The target is a bacterial IPT/TIG domain-containing protein: MANVRIDQNGLPKGPIFEPTSPAAHRSGVAAVDASDPADTSGAVDSVGYQDCRLDITITGTGFTSLDVQVLFWNSRQSKWFGGASRQFTSTGQHALSVEARGSIIFLKVVAFSGTSFTLGTDYSLS

The starting design is a 92-residue minibinder: SETRVLEVPPDTPPAEIVEAVRSAPERIVLRFAGKTVEVPRSRIRRAEVHVAKDKDGKPVAALFLHLVPKGGRPRVRIVQLPLSQETINRIN

In silico complex, binder last:
Amino acid sequence: MANVRIDQNGLPKGPIFEPTSPAAHRSGVAAVDASDPADTSGAVDSVGYQDCRLDITITGTGFTSLDVQVLFWNSRQSKWFGGASRQFTSTGQHALSVEARGSIIFLKVVAFSGTSFTLGTDYSLS
Amino acid sequence: SETRVLEVPPDTPPAEIVEAVRSAPERIVLRFAGKTVEVPRSRIRRAEVHVAKDKDGKPVAALFLHLVPKGGRPRVRIVQLPLSQETINRIN
């Protein structure tokens, strides 16, 4: 199913040929782990999109810092390759922009400091 | 009882921590280093112990409690476990 740009009256403005993605698949839950996953199940598949925004929520009075790295799946080698890293030093809501370009991505926790905290992750493709 | 309490001294095997979480009837309480972590068992989908790094790159044990989503938002409770370096080395 192709995406179609729509004017304010709900009428098509013209064809746009993109891979189809229902609204529920354009955004969703991003899995996170401290290890490279064994496969791509649960990862974010950005096929048909250029960018991924990871919305990261950190709560807990025991939080000090979190270092994450975006991983990209290389299907030819069946391995995850490390991409951009980011450090957060405060609780709250953070956004991490990823040039996903149709790739399969995963968010890895590579380091942290603090006694206990809760990490929530969502994604949006565009 | 409804609550499983586990004391976590520095030499606690990670498998014991994971099993205590898995088998807790209604609530799991972990006690270590003057801290207490309490979570309802029903909120936990999966528990794992990983070797992660602290901000200085030093190996630390981390308990990941993968929680039941709330409002469609998945969450992971990350707890630093005060395990000895000797115990951490046996994880790898």

The site centres on the target's strand residues from Val109 to Asp122, which pair backbone to backbone with the binder and present the hydrophobic Phe112, Phe117 and Leu119. Beside them, a target loop carries Asp33, Ala34 and Ser35. All structures and outcomes here are computed rather than measured, with each effect judged by comparing modelled interfaces.

Each step alters the working design, the best one so far.

Step 1. Binder Phe64 rests against the target's Asp33, Ala34 and Val109. Would F64M disrupt binding?

Prediction: No, binding looks undisturbed. Methionine loses Val109 but keeps the other contacts, so the ring seems dispensable. With no gain, Phe64 stays.

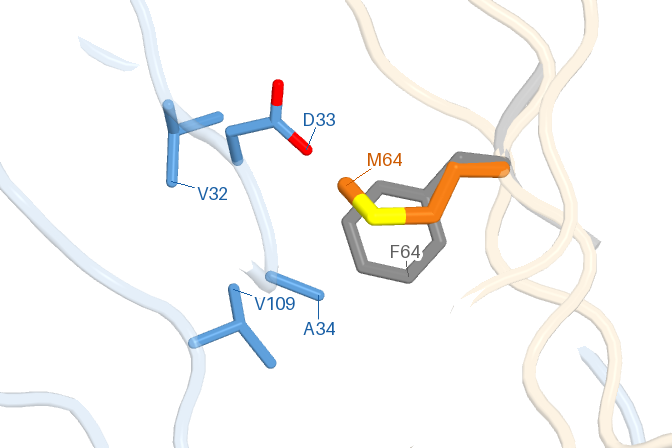
F64M by target Val32, Asp33, Ala34 and Val109, with the old side chain gray, the new one orange and target residues blue. These views use one predicted model apiece and draw its polar contacts as dashes; the text follows the consensus of the predictions, so the two can differ.

Step 2. Binder Ala62 touches target Phe112. Could you assess whether A62F makes a better or a worse binder?

Prediction: A far worse binder. The new ring still meets Phe112, but binder Ala52 loses its packing there and binder Lys53 its backbone hydrogen bond. Binder His50 also stops bonding to target Asp33. The bulk probably wedges the surfaces apart.

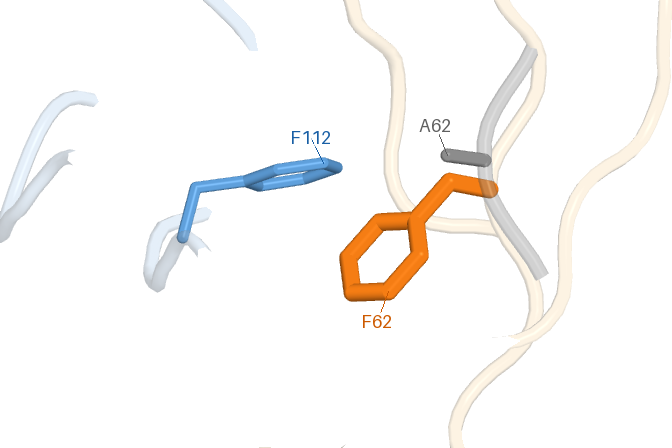
A62F beside target Phe112.

Step 3. Lys55, in a binder loop, lies against target Ser113. Is binding gained or reduced with K55R?

Prediction: Neither; it is about the same. Arginine keeps that contact and adds a hydrogen bond to target Ser65, which may be worth little in competition with water.

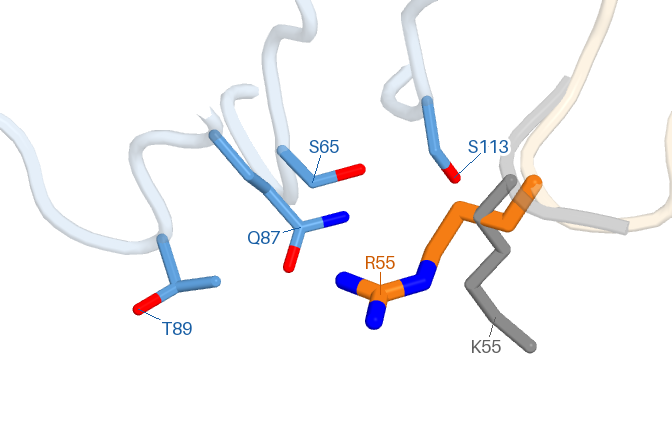
K55R with target Ser65, Gln87 and Ser113.

Step 4. Binder Ala62 meets target Phe112 with only a methyl side chain. How does A62I compare with the working design?

Prediction: It probably underperforms. Isoleucine touches Phe112, but binder Ala52 no longer does, which suggests that a branched side chain also crowds this spot.

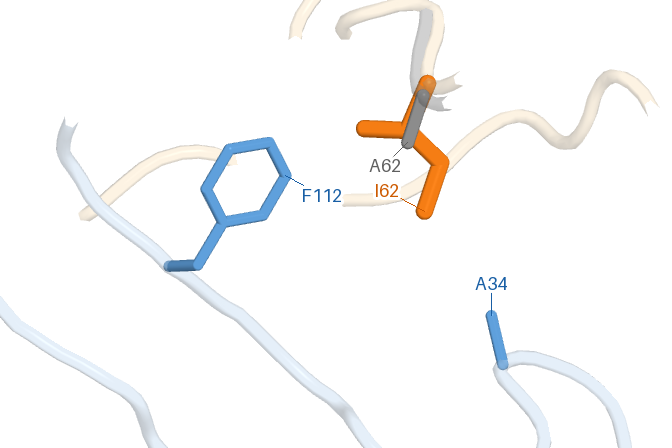
A62I with target Ala34 and Phe112.

Step 5. Binder Val60 also leans on target Phe112. Suppose someone swaps in V60W: is that an upgrade?

Prediction: No, a downgrade. Tryptophan makes no lasting contact with the target, perhaps because it cannot fit where valine sits.

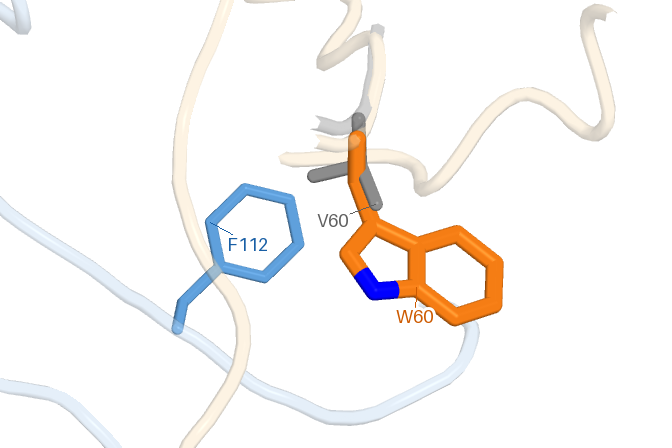
V60W near target Phe112.

Step 6. Binder Arg75 lies against target Thr118. Would R75E disrupt binding?

Prediction: No, it enhances binding, and R75E is carried forward. Glutamate still touches Thr118, while binder Arg73 gains contact with target Gly120. A negative charge between binder Arg73 and Arg77 may ease repulsion along this stretch.

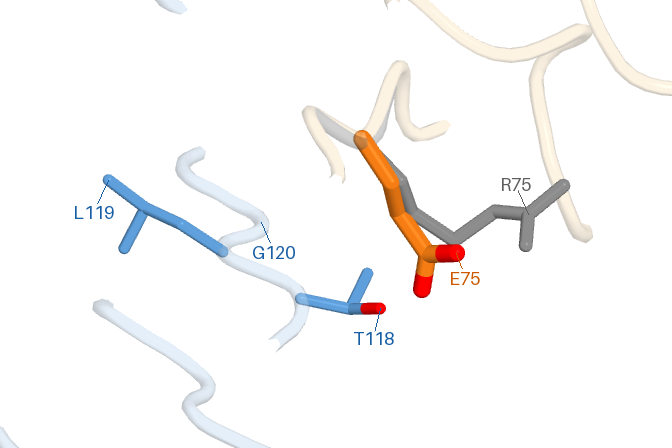
R75E opposite target Thr118, Leu119 and Gly120.

Step 7. Binder Arg73 touches target Gly120 and forms a salt bridge with target Asp122. Would you judge R73E to give a better or a worse binder?

Prediction: A worse binder. The bridge is gone and glutamate puts a negative charge near Asp122, so repulsion is a likely cause.

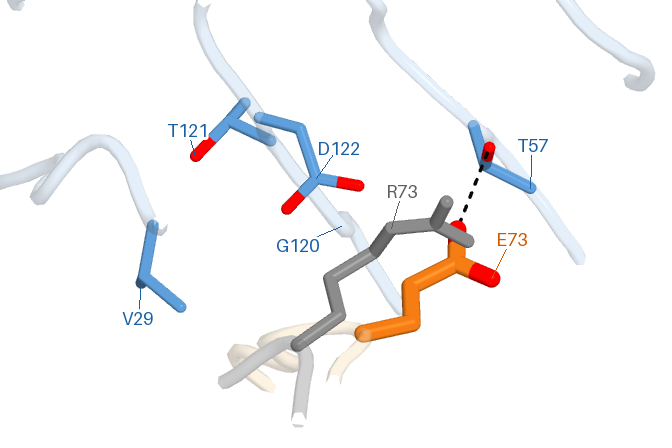
R73E near target Gly120, Thr121 and Asp122.

Step 8. Leu83 sits in a binder loop, with no consistent hold on the target. Is binding gained or reduced with L83F?

Prediction: Reduced. Phenylalanine does not engage the target either, so the contacts leave this loss unexplained.

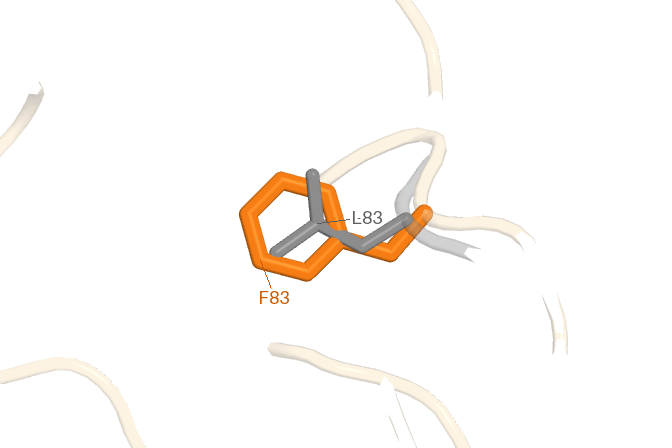
L83F, with no target residue close enough to draw.

Step 9. Binder Ile78 nestles against target Phe112 and Phe117, sharing a backbone hydrogen bond with the latter. How does I78H fare against the working design?

Prediction: It probably underperforms by a wide margin. Histidine keeps these contacts and reaches target Leu119, but the binder shifts. Its His50 loses hydrogen bonds to target Asp33 and Ser35, and its Val60 leaves Phe112. A polar ring seems ill suited to this hydrophobic patch.

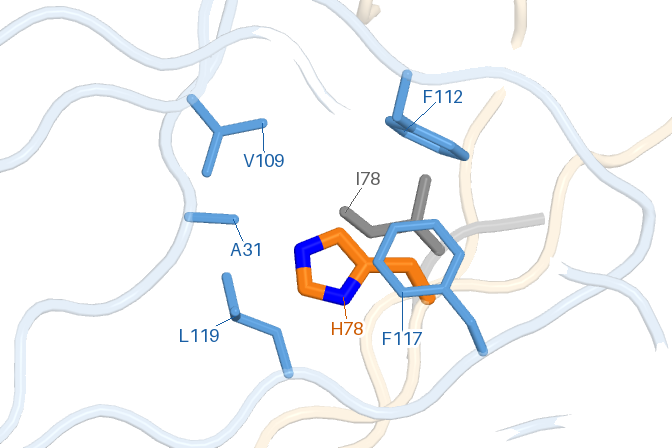
I78H among target Phe112, Phe117 and Leu119.

Step 10. Binder Ala52 touches only target Phe112. If someone swaps in A52M, is that an upgrade?

Prediction: Yes, an upgrade, and A52M joins the working design. Methionine spans target Ala34, Val109, Val110, Ala111 and Phe112, its flexible chain probably filling space that alanine leaves empty. Elsewhere, binder Arg46 gains a salt bridge to target Asp33, and binder Gln80 a hydrogen bond to the backbone of target Gly114. Binder His50 and Lys53 let go of target Ser35 and Ala111, respectively.

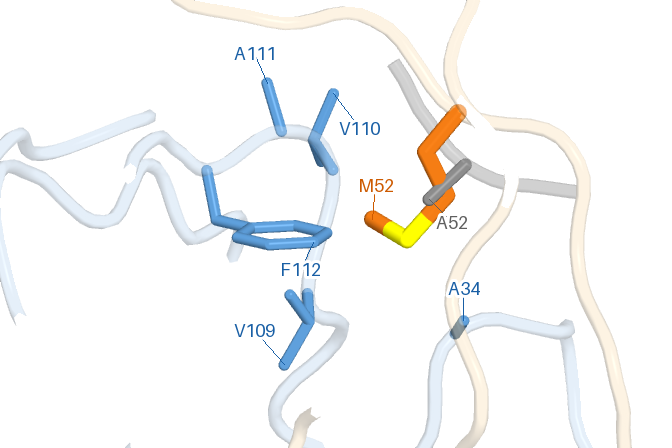
A52M with target Ala34 and Val109 through Phe112.

Step 11. Binder Val51, next along the same strand, has no stable target contact. Would V51A disrupt binding?

Prediction: No, it enhances binding, and V51A is kept. Alanine has no such contact either. The strand may settle better with a smaller residue, but the contacts offer no explanation.

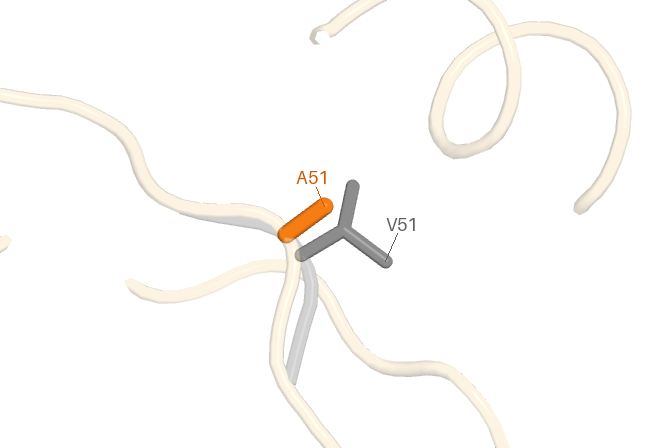
V51A, with no target residue near enough to show.

Step 12. Binder Arg73 now touches only target Gly120. Can you tell whether R73Q makes a better or a worse binder?

Prediction: Neither; it stays comparable. Glutamine lies against target Gly120 and Thr121. With the salt bridge already absent, a neutral residue seems adequate, and it avoids the repulsion that glutamate would bring.

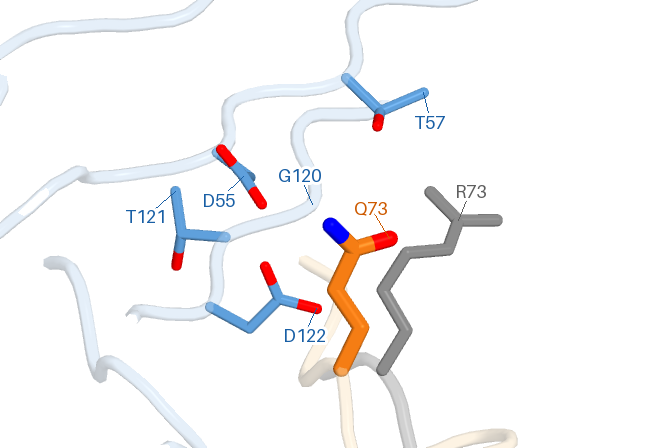
R73Q near target Gly120, Thr121 and Asp122.

Step 13. Binder Pro74 touches target Val29. Is binding gained or reduced with P74W?

Prediction: Gained, so P74W is carried forward. Tryptophan covers target Val29 through Val32, and its backbone hydrogen-bonds to that of target Thr121. Binder His66 gains a hydrogen bond to target Asp33, while binder Arg73 and Val76 settle against target Asp122 and Leu119, respectively. Proline lacks a backbone NH, so replacing it probably extends the strand pairing; the broader packing may also help.

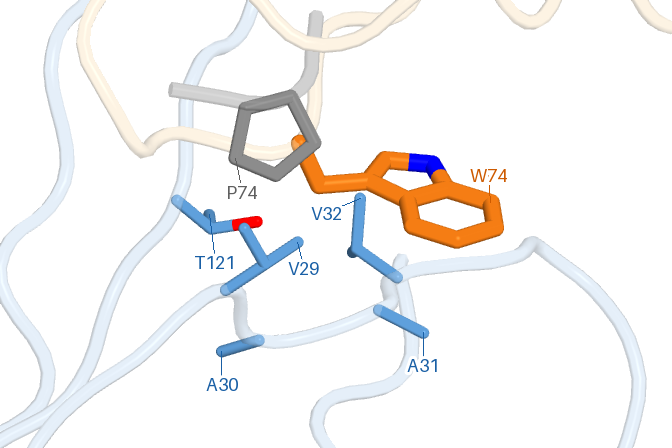
P74W with target Val29 through Val32 and Thr121.

Step 14. Binder Lys55 now has both packing and a backbone hydrogen bond with target Ser113. How does K55N measure up to the working design?

Prediction: It probably matches it. Asparagine keeps the bond and trades the packing for a hydrogen bond to target Gln87. This loop position appears to accept various polar side chains.

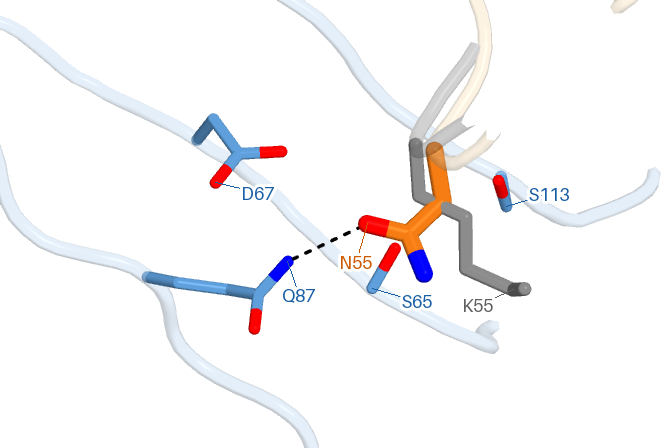
K55N with target Ser65, Gln87 and Ser113.

Step 15. Binder Ala62 now shares target Phe112 with binder Met52. Suppose A62L is swapped in: is that an upgrade?

Prediction: No, a downgrade. Leucine touches Phe112, but Met52 loses that residue and target Val110, and binder Lys53 loses its backbone bond to Phe112. Crowding would explain all three larger residues tried here.

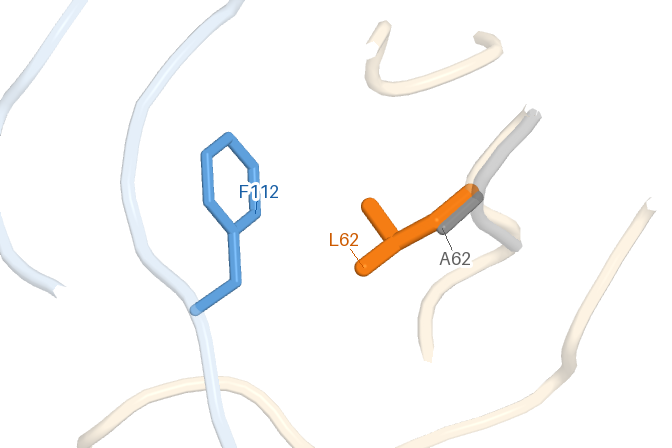
A62L beside target Phe112.

Step 16. Binder Gln80 touches target Phe112 and Thr115 and bonds to the target backbone at Gly114 and Thr115. Would Q80G disrupt binding?

Prediction: No, binding looks undisturbed. Glycine retains only the backbone pairing with Thr115, and binder Lys55 stops packing against target Ser113. The glutamine side chain apparently adds little.

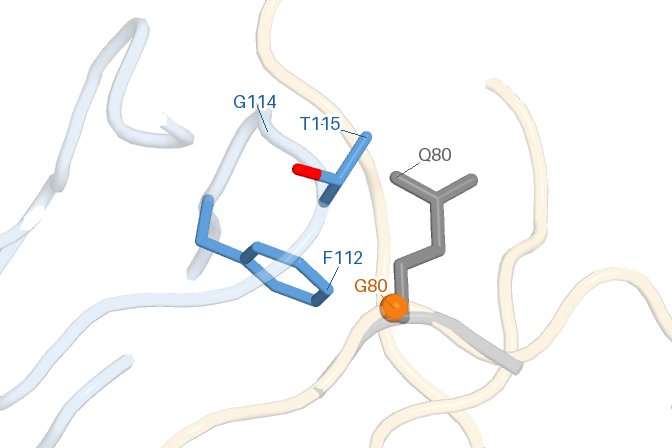
Q80G with target Phe112, Gly114 and Thr115.

Step 17. Binder Ile78 now contacts target Phe112, Phe117 and Leu119. Could you assess whether I78V gives a better or a worse binder?

Prediction: Neither; it stays comparable. Valine keeps both phenylalanines and the backbone bond. Both it and binder Val76 lose their packing with Leu119, while binder His50 regains its bond to target Asp33. A smaller branched hydrophobic residue seems sufficient.

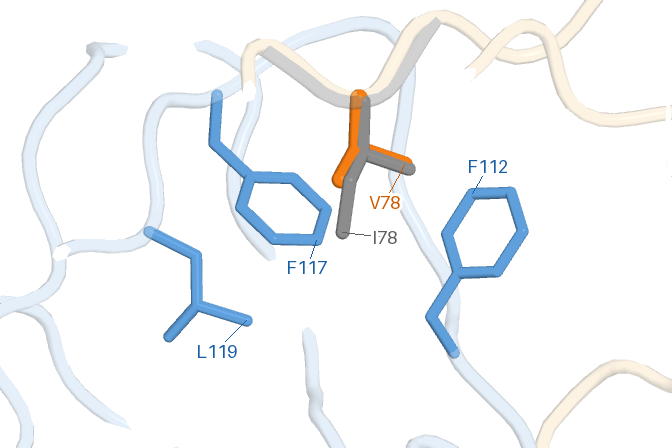
I78V among target Phe112, Phe117 and Leu119.

Step 18. Binder Trp74 covers target Val29 through Val32 and pairs with target Thr121. Is binding gained or reduced with W74D?

Prediction: Neither; it is essentially unchanged. Aspartate touches target Val29 and Ala31, hydrogen-bonds to the Val32 backbone and keeps the Thr121 pairing. Binder His66 loses its bond to target Asp33, and binder Val76 its packing with target Leu119. Since such different side chains do similarly well, the gain over proline probably owes much to the backbone bond they share.

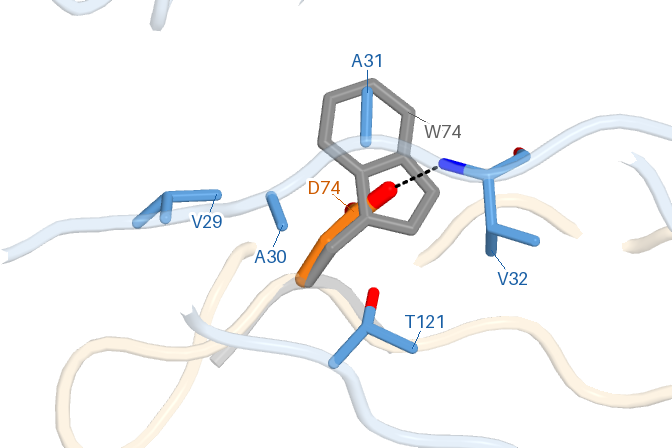
W74D with target Val29 through Val32 and Thr121.

Step 19. Binder Ile78 still sits against target Phe112, Phe117 and Leu119. How does I78Y compare with the working design?

Prediction: It probably falls far short. Tyrosine adds contact with target Val109 and a backbone hydrogen bond to target Ser116. However, binder Lys53 loses its pairing with Phe112, and binder Phe64 and His66 lose their respective packing and hydrogen bond with target Asp33. As with histidine, a ring here seems to unseat the surrounding interface.

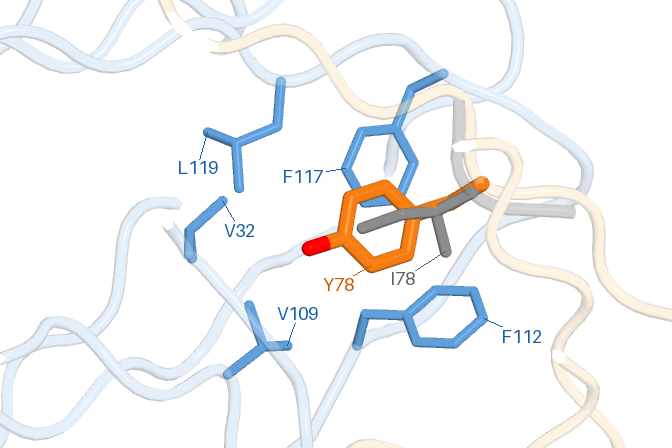
I78Y among target Val109, Phe112, Phe117 and Leu119.

The best design overall carries V51A/A52M/P74W/R75E. Its interface is modelled with confidence, and it is predicted to bind far better than the start.

Its sequence is: SETRVLEVPPDTPPAEIVEAVRSAPERIVLRFAGKTVEVPRSRIRRAEVHAMKDKDGKPVAALFLHLVPKGGRWEVRIVQLPLSQETINRIN

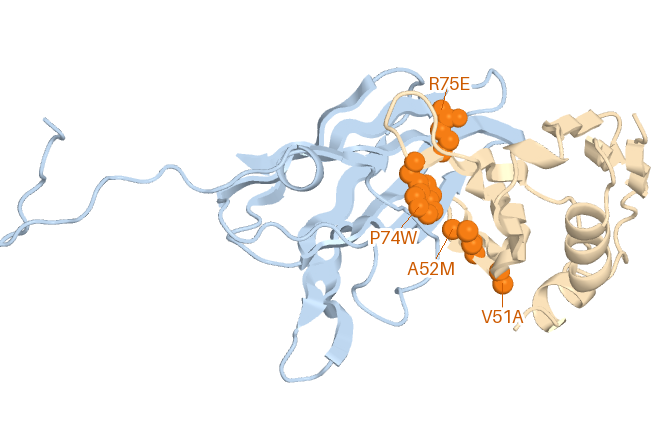
The final complex, with the target pale blue, the binder pale orange and the side chains changed by V51A/A52M/P74W/R75E as orange spheres.

Against this target, the predictions favor backbone pairing from binder positions 74, 76, 78 and 80 to target Thr121, Leu119, Phe117 and Thr115, and from binder position 53 to target Phe112. At binder position 74, tryptophan or aspartate supports that pairing where proline does not. Around target Phe112, they favor a close hydrophobic fit from the binder: flexible methionine at 52, valine at 60, small alanine at 62, and isoleucine or valine at 78. They also prefer glutamate to arginine at 75 and, for unclear reasons, alanine at 51 and leucine at 83. Binder positions 55, 64 and 80 tolerate the changes tried.

The predictions disfavor extra bulk at binder positions 60 and 62, histidine or tyrosine at 78, and a negative charge at 73 near target Asp122, where arginine or glutamine serves. A larger side chain is expected to help where it fills open space, and to hurt where it pushes its neighbours off the target.